Scientist: The target is a YopX protein domain-containing protein from Alphaproteobacteria, with this sequence: MNLIYPINFVGHDEWMESGYEPKLAHGDVITRDGEVLGNWRVVDYDHEDEYSSGQFEFLLDGESVVKFAEGFAMLDVRTSRGLALSNLTRTIREWHENE

The starting binder is a nanobody, numbered sequentially along its chain: EVQLLESGGGLVQPGGSLRLSCAASGFTFRKYYMSWVRQAPGKGPEWVSGISSNTDKTYYADSVQGRFTISRDNSKNTLYLQMNSLRAEDTAVYYCARGGFPFPFGGEYSYYFASRGQGTLVTVSS

Predicted starting complex, target first:
């Protein structure tokens, strides 16, 4: 049985499917039951370059200071961008669970 | 405790419009991402749209993008769905849900059923 990860990045799949459109490179970060913890965004990337580096950022709800960030070396490469996403998700979950 | 009550459904012609409302109680509404989910006769549930807690950040399934508008009024603990340019395939029972998010590849909704109302029927027919 595979557990659904307790932290979800709303809008991430839509951003990928659009070809990484900058206007979609953000969304809510929610718990499994829907509580909003903050927002995610991706910055410092070129959506027209499939090998672009970039950075995922997480900000607490209502704050403008980046709380956690994870960089990736290659935008359209799952073992790069996907790993950065996984690492950020784990960091947020561990932080939330240890409060 | 958590209560979600949908209203505004009805019979409408193709091309028409309806506005759905959802009254929420039993939780701190403004802290929660909220969704609309629909279920057509004989089909599984389909996520339709979602909205952030205290912002106007909104999300839509491809099937409704450009036709439906989700909104909320945190002062009234109420969620809305404005549905324009309705089509026969929009016929479904529409549920207000706490939480929810677009499907991952191969996944199904996990939380829409645990915290959703009784639904309101929308029928689009000539």
């Amino acid at each position: 049985m595979n557990l659904i990860y307790p932290i979800n990045f709303v809008g991430h799949d839509e951003w990928m499917e659009s070809g990484y459109e900058p206007k979609l490179a953000h969304g809510d970060v929610i718990t499994r039951d829907g509580e909003v913890l903050g927002n995610w965004r991706v910055v410092d990337y070129d959506h027209e370059d499939e090998y672009s580096s970039g950075q995922f950022e997480f900000l607490l709800d209502g704050e403008s200071v980046v709380k956690f960030a994870e960089g990736f070396a290659m935008l359209d490469v799952r073992t790069s961008r996907g790993l950065a996403l996984s690492n950020l998700t784990r960091t947020i979950r561990e932080w939330h669970e240890n409060e | 405790e958590v209560q979600l009550l949908e209203s505004g459904g009805g019979l409408v012609q193709p091309g028409g419009s309806l506005r759905l409302s959802c009254a929420a109680s039993g939780f701190t509404f403004r802290k929660y991402y909220m969704s609309w989910v629909r279920q057509a006769p004989g089909k599984g549930p389909e996520w339709v749209s979602g909205i952030s807690s205290n912002t106007d950040k909104t999300y839509y399934a491809d099937s409704v993008q450009g036709r439906f508008t989700i909104s909320r009024d945190n002062s009234k603990n109420t969620l809305y769905l404005q549905m324009n340019s309705l089509r026969a395939e929009d016929t479904a029972v529409y549920y207000c849900a706490r939480g929810g998010f677009p499907f991952p590849f191969g996944g199904e909704y996990s939380y829409y059923f645990a915290s959703r109302g009784q639904g309101t029927l929308v029928t689009v027919s000539s």

Colleague: All the structures and binding changes here are computed predictions, not experimental observations.

Scientist: The first round swaps a binder residue in CDR3, Phe101Tyr. Does the binder hold the target more or less tightly?

Colleague: More tightly, by prediction. Phe101 rests against the target's Val10. Tyrosine keeps that contact, adds one with Asn8 and hydrogen-bonds to the backbone of Gly11. Its hydroxyl plausibly gives the ring a polar anchor, though the binder also shifts its position, so that bond may not be the whole explanation. The swap is carried forward.

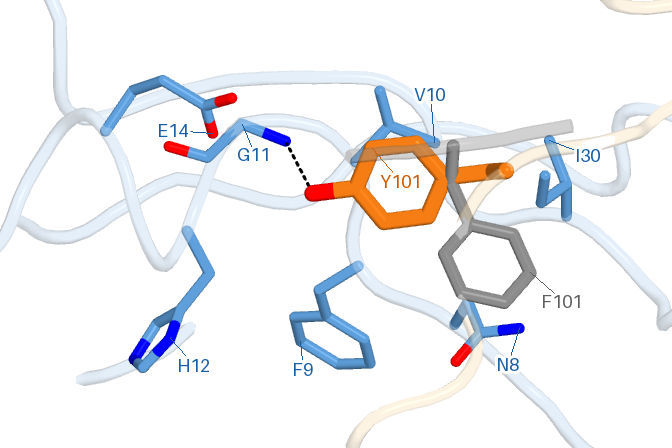
Phe101Tyr is shown with the old side chain in gray, the new one in orange, and target residues including Asn8, Val10 and Gly11 in blue. Dashes in these pictures mark polar contacts in a single prediction; the discussion ignores those that don't recur across predictions.

Scientist: Should Tyr32Phe, in CDR1, count as a gain in binding?

Colleague: No, it is predicted to be neutral. Either ring lies against the target's loop at Asp33, Gly34 and Glu35, which suggests that this hydroxyl contributes little. The binder keeps Tyr32.

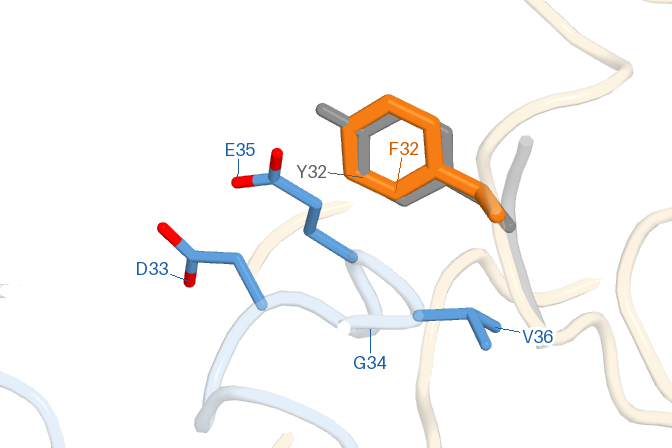
Tyr32Phe is shown beside target residues Asp33, Gly34, Glu35 and Val36.

Scientist: Is Pro104Leu, in CDR3, likely to hurt the interaction?

Colleague: No, modelled binding stays about the same. The proline only grazes the target's Asp13, and leucine finds no lasting partner, so its extra hydrophobic surface apparently goes unused. The swap is set aside.

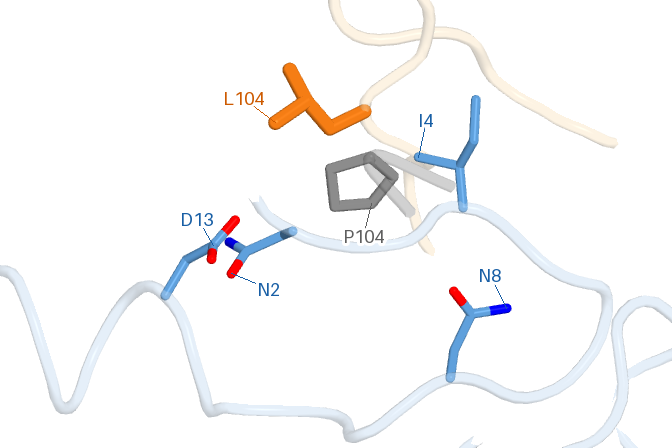
Pro104Leu is shown with target residues Asn2, Ile4, Asn8 and Asp13.

Scientist: Is binding lost with Tyr101Glu?

Colleague: Yes, predicted binding falls sharply. Tyr101 contacts the target's Asn8, Val10 and Gly11, but the glutamate variant cannot be placed reliably, so its contacts are unknown. Losing the ring and bringing a negative charge near the target's Glu14 are both possible causes. Tyr101 stays.

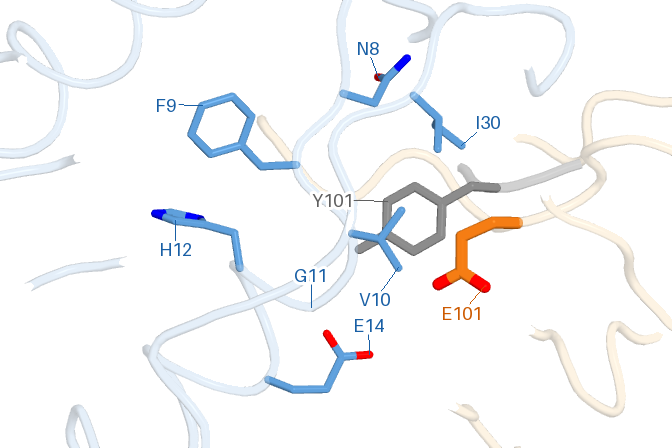
Tyr101Glu is shown with target residues including Asn8, Val10, Gly11 and Glu14.

Scientist: With the opposite charge, Tyr101Arg, is binding stronger or weaker?

Colleague: Weaker than the best design so far, the prediction says. Arginine forms a salt bridge with the target's Glu14 but gives up tyrosine's contacts with Asn8, Val10 and Gly11. The binder's Phe103 also trades the target's Asn8 for Asp13. An ion pair seemingly cannot replace a well-seated ring, so Tyr101 remains.

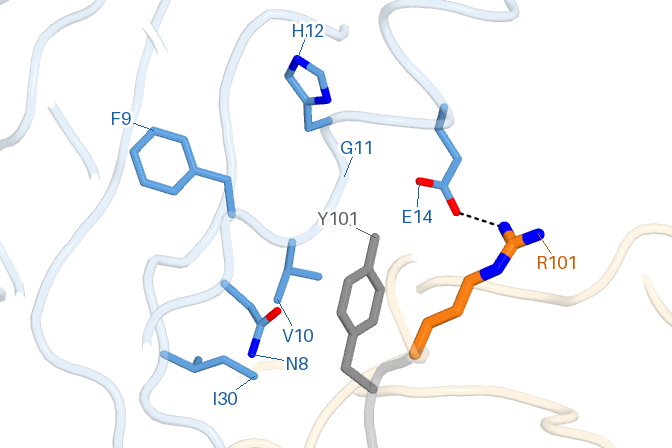
Tyr101Arg is shown with target residues including Asn8, Val10, Gly11 and Glu14.

Scientist: Does pairing Tyr32Lys in CDR1 with Gly99Lys in CDR3 give a gain in binding?

Colleague: No, it gives a large predicted loss, and neither swap is kept. Beforehand, Tyr32 covers the target's Asp33 to Glu35, while Gly99 just brushes that loop at Asp33 and Gly34. Afterwards there is no trustworthy bound arrangement. Lysines might seem suited to an acidic loop, but one removes a ring and the other adds bulk where there may be no room. Either or both could be responsible.

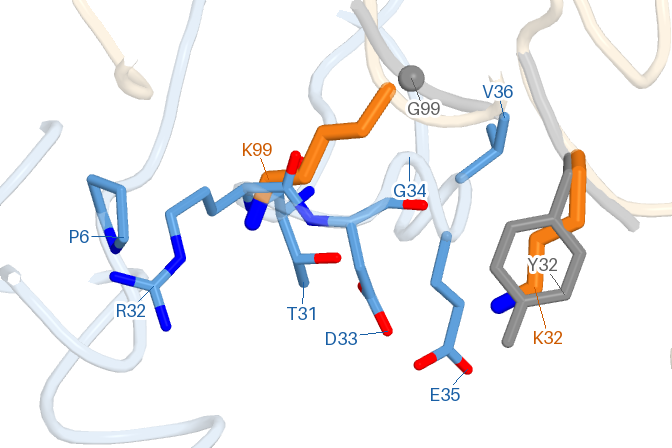
Tyr32Lys and Gly99Lys are shown with the variant laid onto the earlier design's pose, near target residues including Asp33, Gly34 and Glu35.

Scientist: Are Tyr33Asn in CDR1 and Pro104Tyr together likely to hurt?

Colleague: Yes, they are expected to hurt badly. The binder's Tyr33 sits against the target's Val10 and Ile30 and shares a backbone hydrogen bond with Gly34, whereas Pro104 hardly reaches the target. The variant has no dependable placement. I suspect that small, polar asparagine covers those hydrophobic side chains poorly, but this round doesn't separate the swaps. Both are dropped.

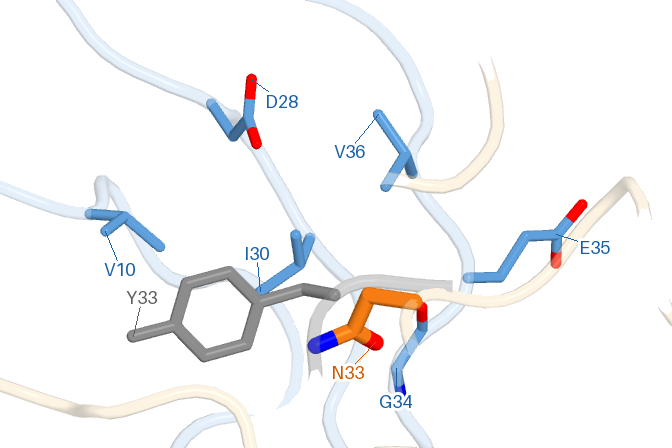
Tyr33Asn is shown with target residues including Val10, Asp28, Ile30 and Gly34.

Scientist: Is binding lost with Tyr33Phe?

Colleague: No, the computed binding improves. Phenylalanine preserves the packing against the target's Val10 and Ile30 and the backbone bond to Gly34, and it also meets Asp28. Perhaps the ring settles more comfortably on this patch without a hydroxyl to accommodate. Phe33 joins Tyr101 in the best design so far.

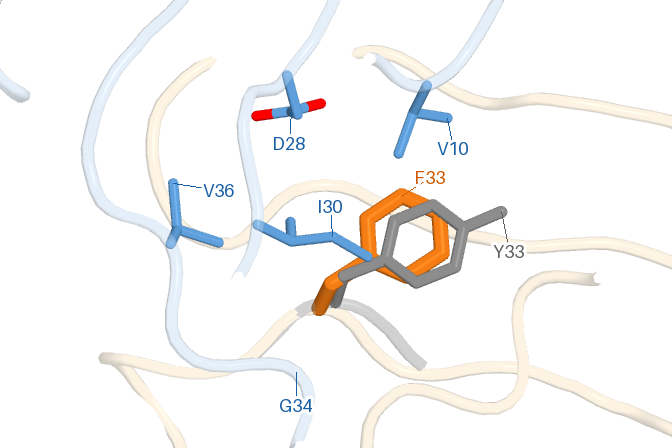
Tyr33Phe is shown with target residues Val10, Asp28, Ile30, Gly34 and Val36.

Scientist: After Arg30Lys in CDR1, does the binder hold on more or less firmly?

Colleague: Apparently neither, as predicted binding hardly moves. Neither side chain makes a persistent contact with the target, and the positive charge is conserved, so there is little to change. Arg30 stays.

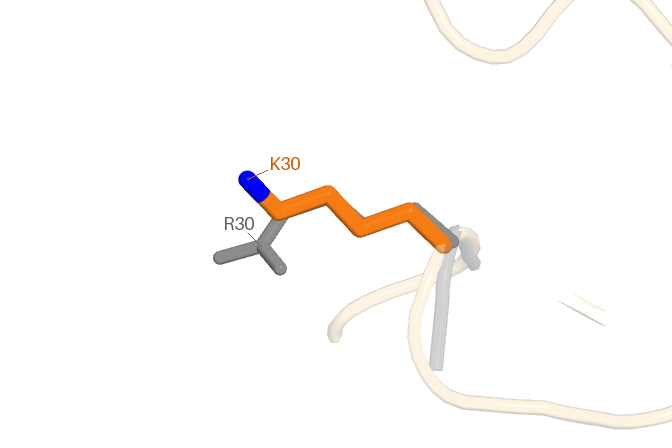
Arg30Lys is shown with no target residue close enough to be drawn.

Scientist: Should Tyr32Phe combined with Phe33Met be considered a gain?

Colleague: No, the pair loses binding in the prediction. Phe32 still lies along the target's Asp33 to Glu35. Met33 retains the target's Val10, Ile30 and the backbone bond to Gly34, but no longer meets Asp28. Since Tyr32Phe is neutral in the earlier round, the likelier cause is replacing a flat ring with a flexible chain at binder position 33. Neither swap is kept.

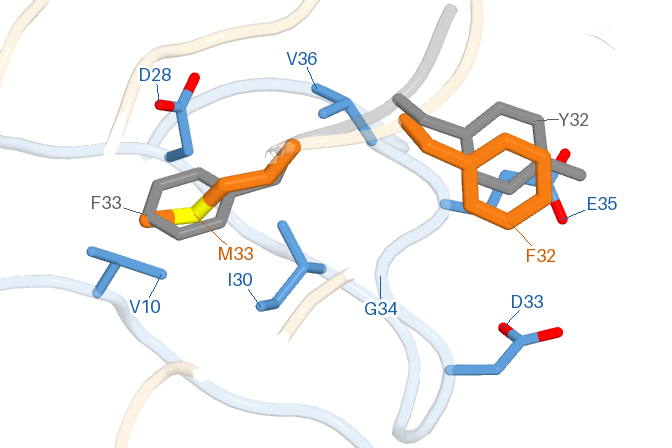
Phe33Met and Tyr32Phe are shown with target residues including Val10, Asp28, Ile30 and Gly34.

Scientist: Would Lys31His, also in CDR1, harm the interaction?

Colleague: No, it is expected to stay much the same. Both residues hydrogen-bond through their backbone to the backbone of the target's Val36, which probably explains why the side chain matters little. The binder retains Lys31.

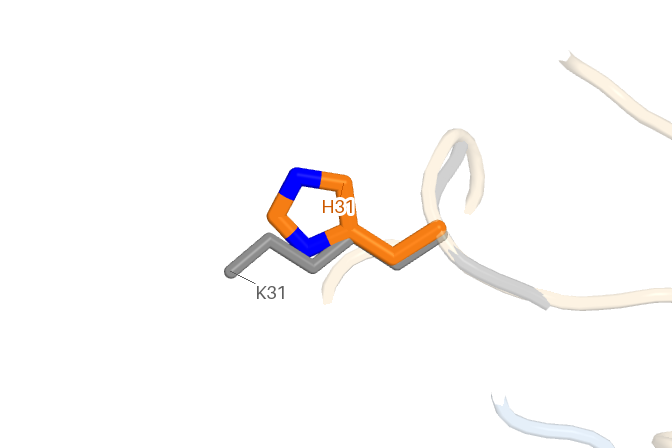
Lys31His is shown without any target residues drawn.

Scientist: Does Tyr111Arg in CDR3 cost any binding?

Colleague: No, predicted binding is preserved. Tyr111 touches the target's Arg32 and Asp33 in the starting design, but it has no stable contact in the best design so far. Arginine makes none either, and the swap isn't carried forward.

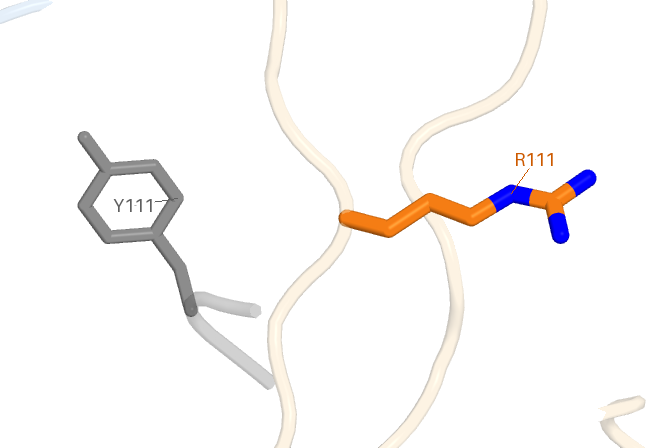
Tyr111Arg is shown with the old binder laid onto the new pose and no target residue near enough to draw.

Scientist: In CDR2, do Ser52Asn and Tyr59Arg together make binding tighter or looser?

Colleague: Looser, as modelled. Ser52 and Tyr59 both hydrogen-bond to the target's Asp28, and the tyrosine also bonds to that residue's backbone and leans on Val10 and Gly11. Asn52 merely touches Asp28. Arg59 contacts the target's Val10, bonds to its backbone and forms a salt bridge with Glu14. Elsewhere, the binder's Phe33 loses contact with Asp28, and its Arg98 loses a hydrogen bond to the backbone of the target's Asp33. The network around Asp28 seems worth more than the new salt bridge, though neither swap is tested alone. Both are left behind.

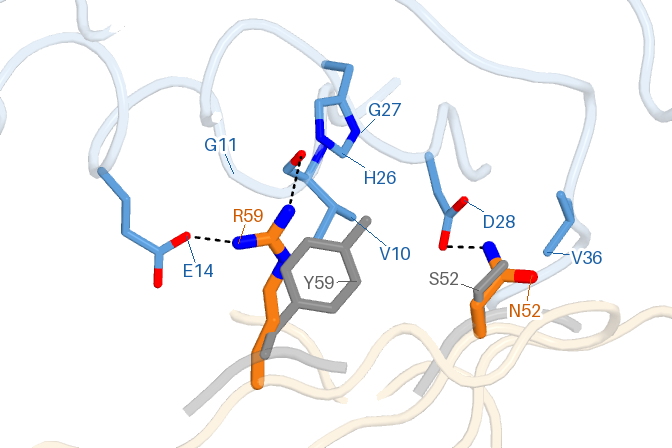
Tyr59Arg and Ser52Asn are shown with target residues including Val10, Gly11, Glu14 and Asp28.

Scientist: Is Phe103Ile, in CDR3, a gain-of-binding swap?

Colleague: No, its computed effect is neutral. Phenylalanine rests against the target's Asn8 and Arg32, while isoleucine meets Ile4 and Tyr5 instead. One set of contacts may roughly compensate for the other. Phe103 stays.

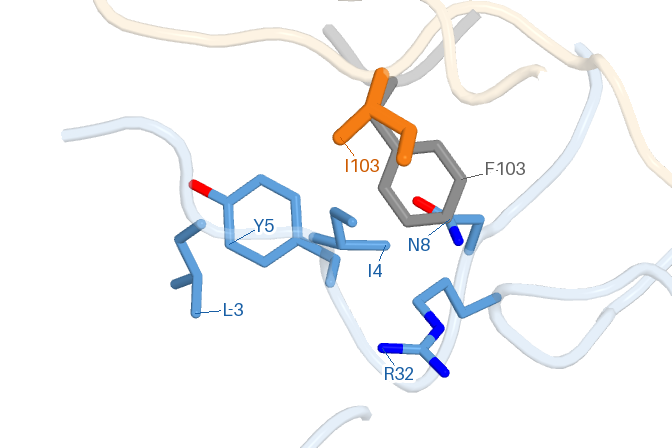
Phe103Ile is shown with target residues Leu3, Ile4, Tyr5, Asn8 and Arg32.

Scientist: With Phe33 now in the binder, is Tyr32Phe alone likely to hurt?

Colleague: No, predicted binding is again about level, with the same contacts to the target's Asp33, Gly34 and Glu35. That strengthens the case that Phe33Met causes the loss when the two are paired. Tyr32 is retained.

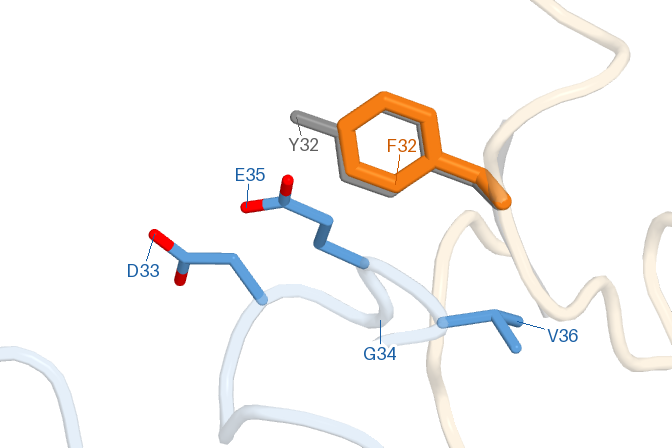
Tyr32Phe is shown next to target residues Asp33, Gly34, Glu35 and Val36.

Scientist: Is binding lost with Ser53Asn in CDR2 plus Pro104Gly in CDR3?

Colleague: No, a gain is predicted, and both swaps are kept. Asn53 maintains serine's contact with the target's Val36 and adds a hydrogen bond to Asp61, plausibly because its amide reaches farther. Pro104 only skims the target's Asn8 and Asp13, and glycine has no consistent contact. The new bond is the more visible explanation, but glycine could also relax the loop, so the credit belongs to the pair.

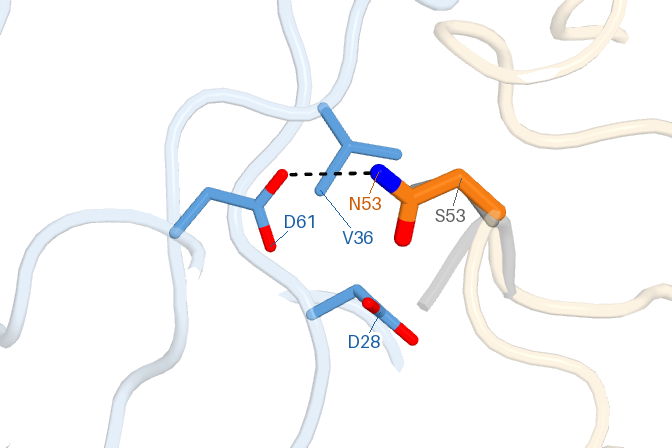
Ser53Asn is shown with target residues Asp28, Val36 and Asp61.

Scientist: Which variant ranks highest overall?

Colleague: The one carrying Tyr33Phe, Ser53Asn, Phe101Tyr and Pro104Gly. Its predicted binding is far better than the starting design's, and its interface is modelled with confidence. Its sequence is: EVQLLESGGGLVQPGGSLRLSCAASGFTFRKYFMSWVRQAPGKGPEWVSGISNNTDKTYYADSVQGRFTISRDNSKNTLYLQMNSLRAEDTAVYYCARGGYPFGFGGEYSYYFASRGQGTLVTVSS

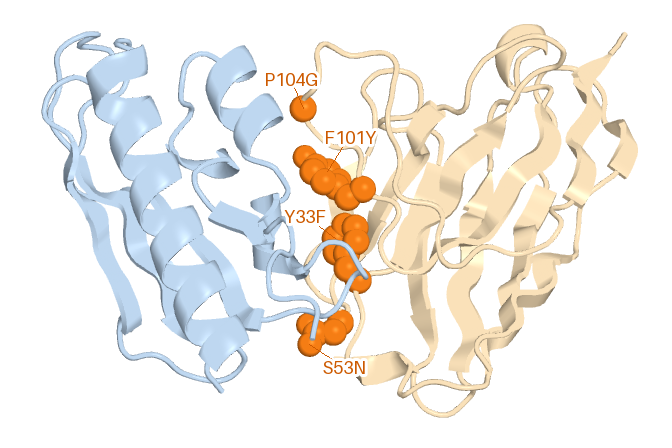
The whole final complex is shown with the target in pale blue, the binder in pale orange, and the side chains that differ from the start as orange spheres.

Scientist: So what does this target want from a binder?

Colleague: The predictions favor aromatic rings around the target's Val10, with hydroxyls where they have partners. Binder position 33 does best with phenylalanine, against the target's Val10, Asp28 and Ile30. Position 101 does best with tyrosine, which in the final design hydrogen-bonds to the target's Gly11 backbone and Glu14. In CDR2, they favor keeping Ser52 and Tyr59 bonded to the target's Asp28, and having Asn53 reach its Asp61, at least alongside Gly104 in the binder.

The target's loop from Asp33 to Val36 is held by backbone bonds from binder positions 31 and 33, a tyrosine or phenylalanine at 32, and a salt bridge from Arg98. The single swaps tried at binder positions 30, 31, 103, 104 and 111 make little difference. What the predictions disfavor is giving up the ring at 33, or putting a charge in place of the ring at 101 and, judging only from paired swaps, at 32 or 59. Even on this acidic surface, they favor ring packing and hydrogen bonds over a new salt bridge gained at their expense.